# Antibody substitutions against a Vagococcus carniphilus regulator

The target was a post-transcriptional regulator from Vagococcus carniphilus.

Target sequence: MTKISRTKRWLLKSVVKDWLNNLASNGYQGVTENDVWEYLCEYRWKKSSPETIALIKEDIEKMTPNEFFDYQQMKAMMTNDCQNIDDLM

Starting antibody Fv, with heavy chain (HC) and light chain (LC) each numbered sequentially: VH: EVQLVESGGNLVQPGGSLRLSCEVSGFTFSSIMMSWVRQAPGQGLEWLSIIILGRFKVYAESVKDRFTISRPDSKNTLYLQMNSLRAEDTGTYFCARKGISTSYRHYVWGQGTTVTVSS VL: DIQMTQSPSSLSASVGDRVTITCQASQDISNKLNWYQQKPGKAPKLLIYGASNLHTGVSSKFSGSGSGTHFTLTISSLQPEDIATYYCQQSRTYPISFGGGTKVEIK

None of these antibodies was made or assayed, so every structure and binding effect here is a prediction.

1. The first candidate carried HC K57R. Lys57 formed a backbone-to-backbone hydrogen bond with target Gln29. The variant seemed, in prediction, to bind about as strongly as its parent, the starting antibody. Arg57 kept that bond, which needs no particular side chain, although the antibody shifted and lost contacts with target Asp70 and Gln73.

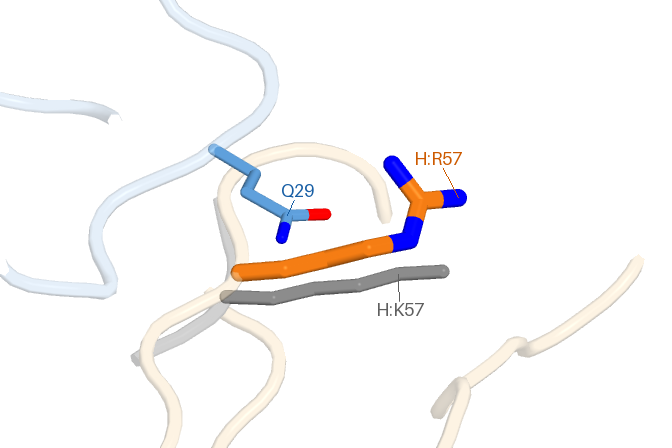
HC K57R beside target Gln29, with the old side chain gray, the new one orange and target residues blue. In every panel, a dashed line is a polar contact in that particular model; only those that persist from model to model count as bonds in the text.

2. HC K57E reversed the charge of the same lysine. Introduced into this binder, it was a predicted setback. The Gln29 bond survived, but the antibody moved, giving up contacts with target Phe69 and Asp70 and adding others with Gln73 and Met77. Since lysine and arginine performed alike, negative charge may be the problem here.

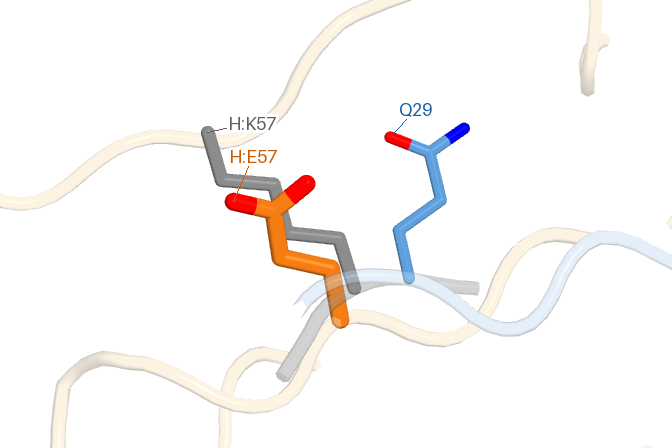
HC K57E beside target Gln29.

3. HC R55K replaced an arginine that formed a salt bridge with target Asp35. The computed verdict was a probable improvement, and this candidate became the parent. Lys55 kept the bridge while the antibody resettled: HC Val58 reached target Phe69, HC Met33 reached Met77, and LC Arg92 paired with Asp70, though some other packing was lost. The slimmer lysine may have allowed a better fit while preserving the charge pair.

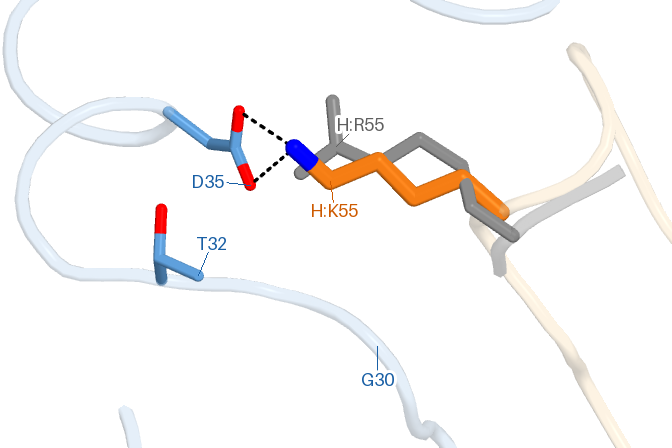
HC R55K with target Gly30, Thr32 and Asp35.

4. HC S30D changed a serine that only grazed target Asn80. This variant was predicted to bind less strongly than the parent. Asp30 was just as peripheral, and HC Met33 lost its contact with target Met77. The contacts explained little, though the added charge may have been unwelcome near the target's acidic tail.

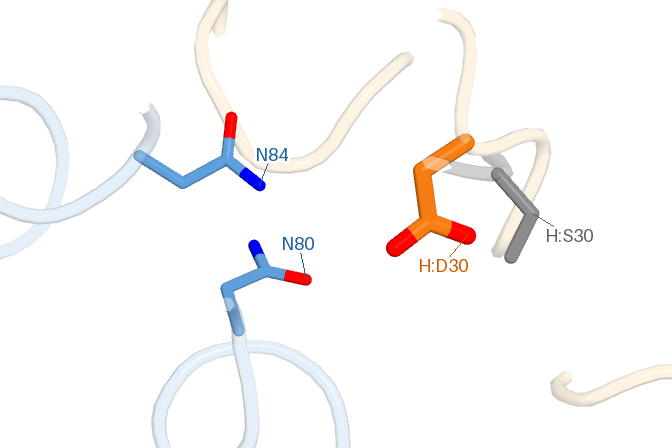
HC S30D near target Asn80 and Asn84.

5. LC P95K replaced a proline in CDR-L3 that had no lasting contact with the target. In this binder it was a modelled improvement and joined HC R55K in the parent. Lys95 hydrogen-bonded to the backbone of target Asn26 and lay against Tyr28. The antibody shifted again, trading the contacts gained in candidate 3 for packing by HC Phe27, Ile52 and Leu53. Lysine plausibly suited this spot because its hydrocarbon stem can cover an aromatic ring while its amine reaches a backbone carbonyl.

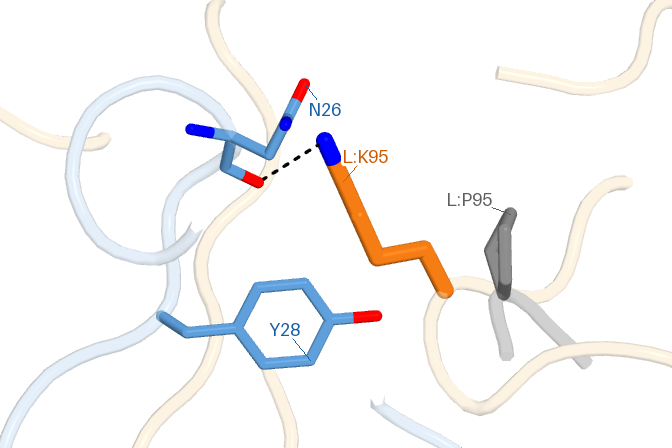
LC P95K with target Asn26 and Tyr28.

6. LC R92Q altered an arginine whose backbone hydrogen-bonded to target Asn66. The prediction was a probable wash. Gln92 made the same bond, and the salt bridge to target Asp70 was already absent in this parent, so the charge apparently had little to do.

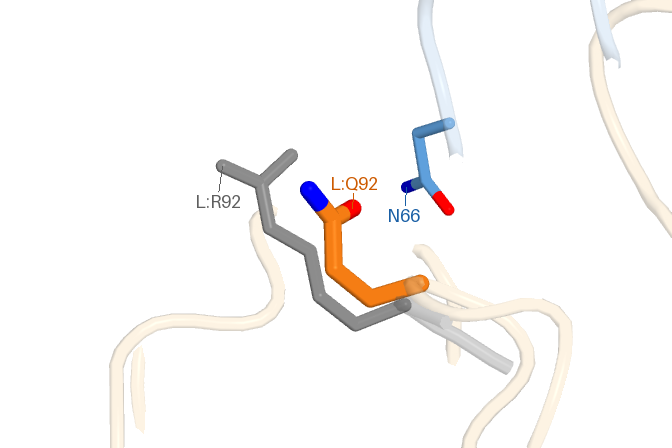
LC R92Q beside target Asn66.

7. HC S101Y enlarged a CDR-H3 serine that no longer held any consistent target contact. Predicted binding appeared about as strong as the parent's. Tyr101 rested against target Met77, but HC Phe27 let go of Asp87, and the two changes may have cancelled.

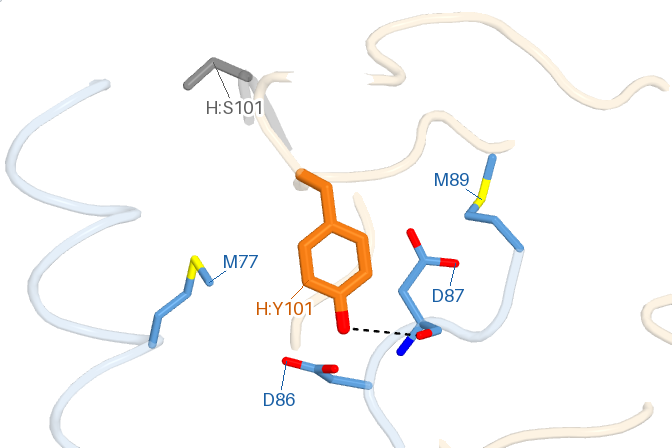
HC S101Y with target Met77, Asp86, Asp87 and Met89, the old binder overlaid on the new pose.

8. HC F56Y added a hydroxyl to a CDR-H2 phenylalanine nestled among target Gly30, Val31, Asp35, Phe68, Phe69 and Gln72. It was a neutral change for computed binding. Tyr56 kept all that packing and hydrogen-bonded to Asp35. The new bond may only have repaid the cost of taking the hydroxyl out of water.

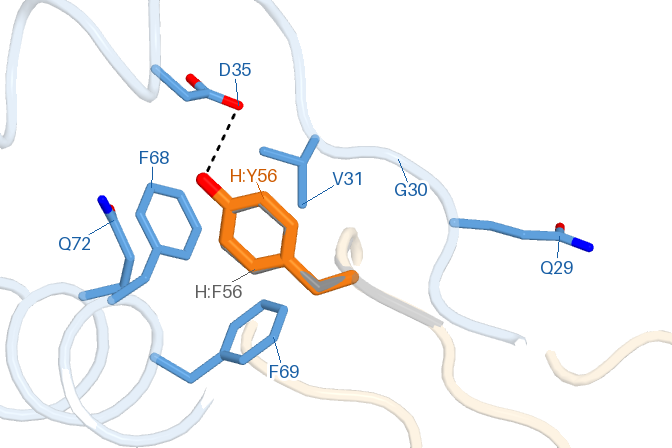
HC F56Y among target Gln29, Gly30, Val31, Asp35, Phe68, Phe69 and Gln72.

9. HC T28S trimmed a threonine that brushed target Gln83 and Asn84. The modelled result was probably a draw. Ser28 made no stable contact, and as the antibody shifted, LC Tyr94 took over from HC Ile52 at target Gln73 while HC Phe27 left Asp87. The threonine had presumably contributed little.

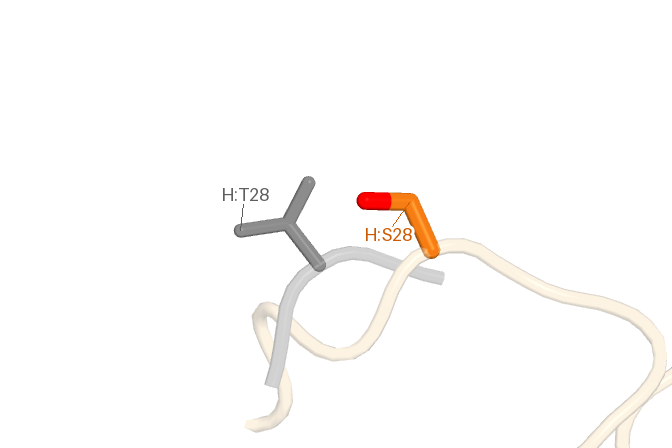
HC T28S, with the old binder overlaid on the new pose and no target residue close enough to draw.

10. HC S103F put an aromatic ring in place of a serine that did not reliably touch the target in this parent. The variant looked to have about the same predicted affinity. Phe103 found no partner either, and the contacts elsewhere changed as in candidate 9. A hydrophobic side chain probably offers little without a surface to bury against.

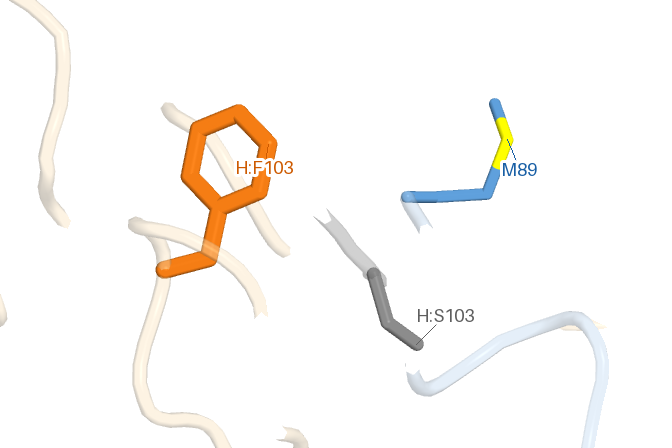
HC S103F near target Met89, the old binder overlaid on the new pose.

11. HC F27L replaced the ring that leaned on target Asp87. Its introduction was predicted to be neutral. Leu27 contacted neighbouring Leu88 instead, apparently an even exchange at the end of the target chain.

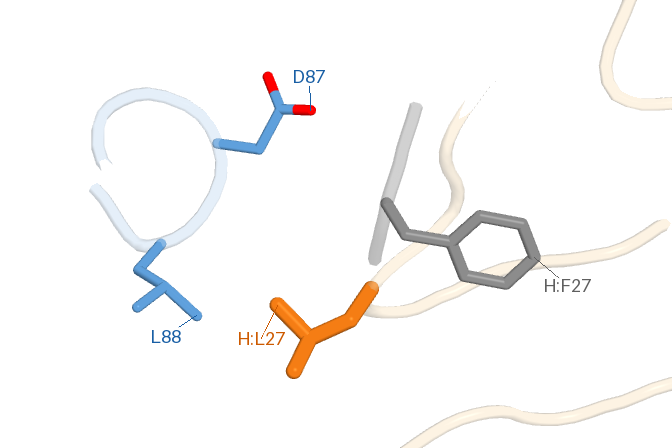
HC F27L with target Asp87 and Leu88.

12. HC Y59H changed a tyrosine that lay against target Gln29 and made a backbone-to-backbone hydrogen bond with Gly27. The computed effect was likely a wash. His59 only skimmed both residues, and the repositioned antibody lost packing at target Gln73 and Asp87 while HC Phe29 met Asn80. The contacts did not explain why these losses cost so little.

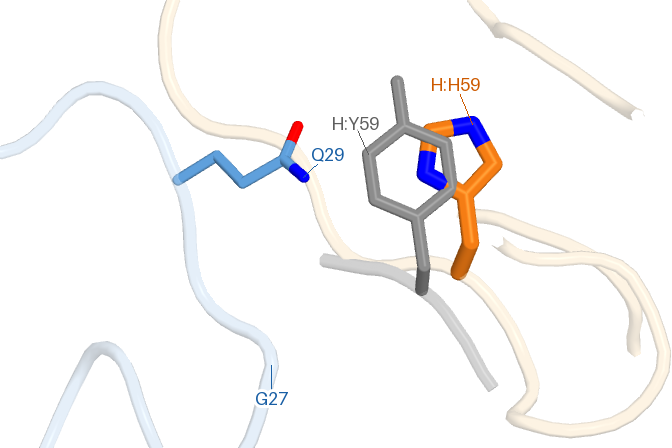
HC Y59H with target Gly27 and Gln29.

13. HC F27Y returned to the phenylalanine beside target Asp87. This variant seemed to match the parent in predicted binding. Tyr27 held no persistent target contact, which, together with the leucine result, suggested that the Asp87 contact was dispensable.

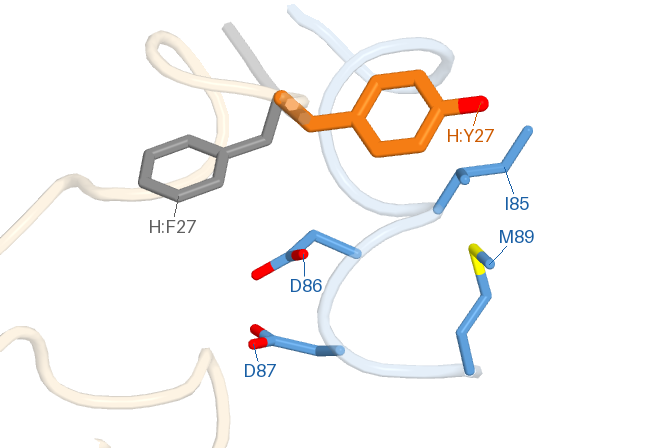
HC F27Y near target Ile85, Asp86, Asp87 and Met89.

14. HC S103N tried a polar amide in place of the unengaged Ser103. In this binder it left modelled binding essentially unchanged. Asn103 also stayed clear of the target, and HC Ile100 lost contact with target Met77. With serine, phenylalanine and asparagine all equivalent, the position appeared to lie outside the working interface.

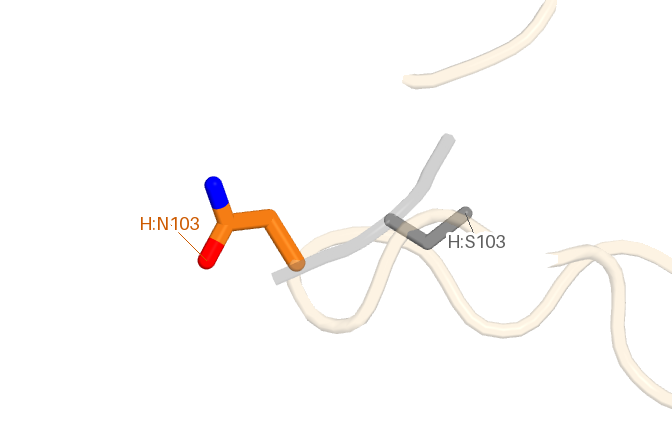
HC S103N, with the old binder overlaid on the new pose and no target residue near enough to show.

15. HC F56V put a small branched side chain in place of the ring lodged between the target's Gly30–Val31 loop and its helical residues Asp35, Phe68, Phe69 and Gln72. The prediction was a large impairment. Val56 kept Gly30, Val31 and Phe69 and picked up Tyr28, but lost Asp35, Phe68 and Gln72. The antibody shifted, HC Ile52 and Leu53 lost packing, and new contacts elsewhere did not compensate. Valine was probably too short for a pocket that either aromatic ring could fill.

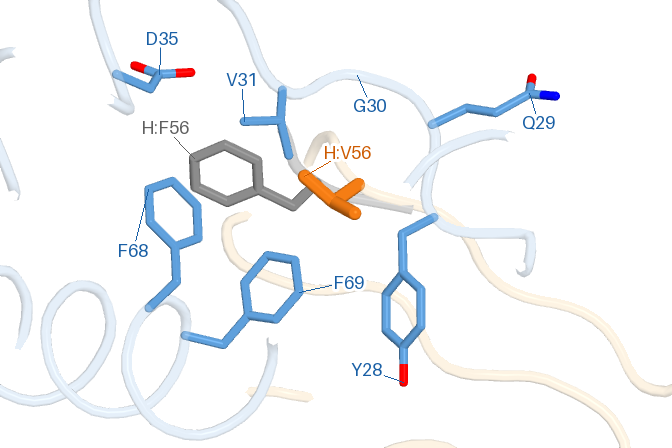
HC F56V among target Tyr28, Gln29, Gly30, Val31, Asp35, Phe68 and Phe69.

16. HC V58I lengthened a valine that sat against target Tyr28. The variant was predicted to bind more strongly and became the parent, alongside HC R55K and LC P95K. Ile58 kept Tyr28 and also reached target Phe69, with no other contacts changing. The extra carbon likely filled a hydrophobic gap between the two rings.

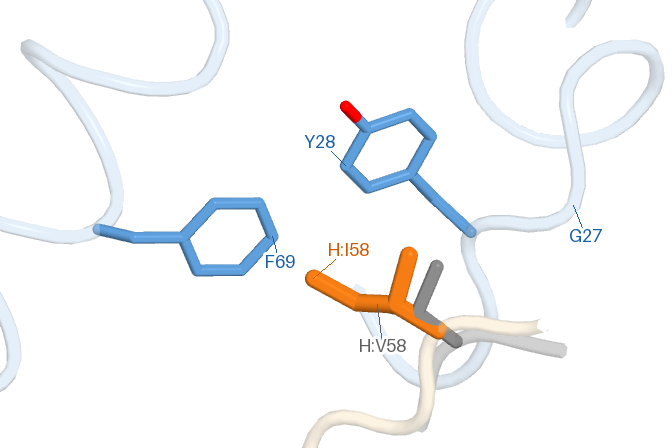
HC V58I with target Gly27, Tyr28 and Phe69.

17. HC F56Y was tried on this new parent, where Phe56 still touched target Gly30, Val31, Asp35, Phe68, Phe69 and Gln72. It was again a neutral change for predicted binding. Tyr56 preserved the packing and hydrogen-bonded to both Asp35 and Gln72, and LC Tyr94 gained a bond to target Gln73. Filling the pocket evidently mattered more than adding polar bonds within it.

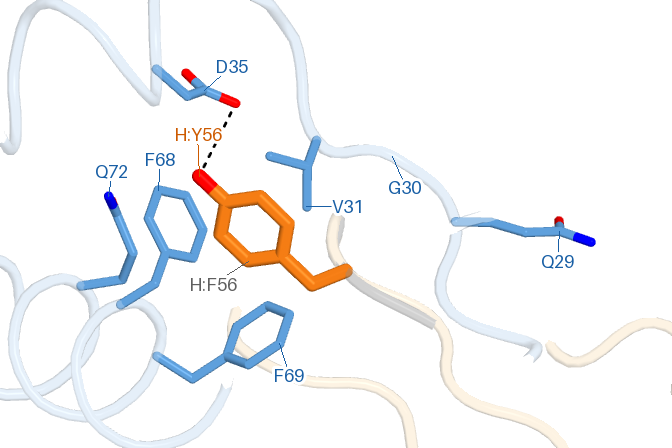
HC F56Y in the Ile58 background, among target Gln29, Gly30, Val31, Asp35, Phe68, Phe69 and Gln72.

The best design was candidate 16, carrying HC R55K/V58I and LC P95K. Its interface was modelled with confidence, and it was predicted to bind far better than the starting antibody.

Final sequence: VH: EVQLVESGGNLVQPGGSLRLSCEVSGFTFSSIMMSWVRQAPGQGLEWLSIIILGKFKIYAESVKDRFTISRPDSKNTLYLQMNSLRAEDTGTYFCARKGISTSYRHYVWGQGTTVTVSS VL: DIQMTQSPSSLSASVGDRVTITCQASQDISNKLNWYQQKPGKAPKLLIYGASNLHTGVSSKFSGSGSGTHFTLTISSLQPEDIATYYCQQSRTYKISFGGGTKVEIK

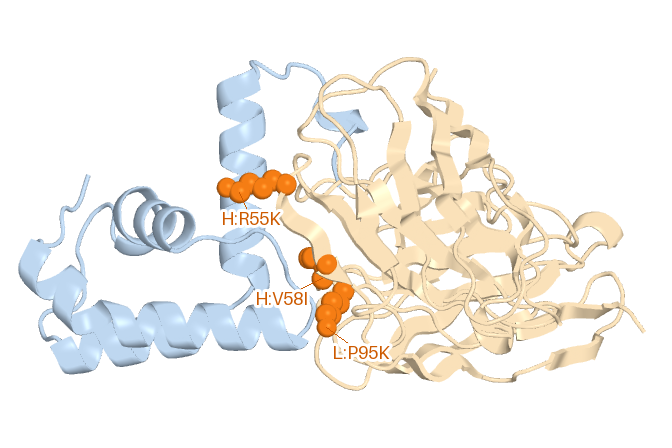
The final complex, with the target pale blue, the binder pale orange and side chains differing from the start shown as orange spheres.

The predictions favored an interface built around CDR-H2. It needed an aromatic ring at HC 56, phenylalanine or tyrosine, in the pocket lined by target Gly30, Val31, Asp35, Phe68, Phe69 and Gln72. Isoleucine beat valine at HC 58, spanning target Tyr28 and Phe69, and lysine beat arginine at HC 55, opposite Asp35. HC 57 held target Gln29 through its backbone and accepted either lysine or arginine.

On the light chain, the predictions favored lysine at LC 95, against target Asn26 and Tyr28. LC Tyr94 contacted target Asn66, Phe69 and Asp70 in the final model, while HC Ile52 and Leu53 covered Phe69, Gln72 and Ala76, but these three antibody residues were never varied.

The changes to avoid, by these predictions, were a small side chain such as valine at HC 56 and acidic residues at HC 57 or HC 30. The substitutions tried at HC 27, 28, 59, 101 and 103 and at LC 92 made little difference. The computed gains came from closer fitting around target Tyr28, Asp35 and Phe69.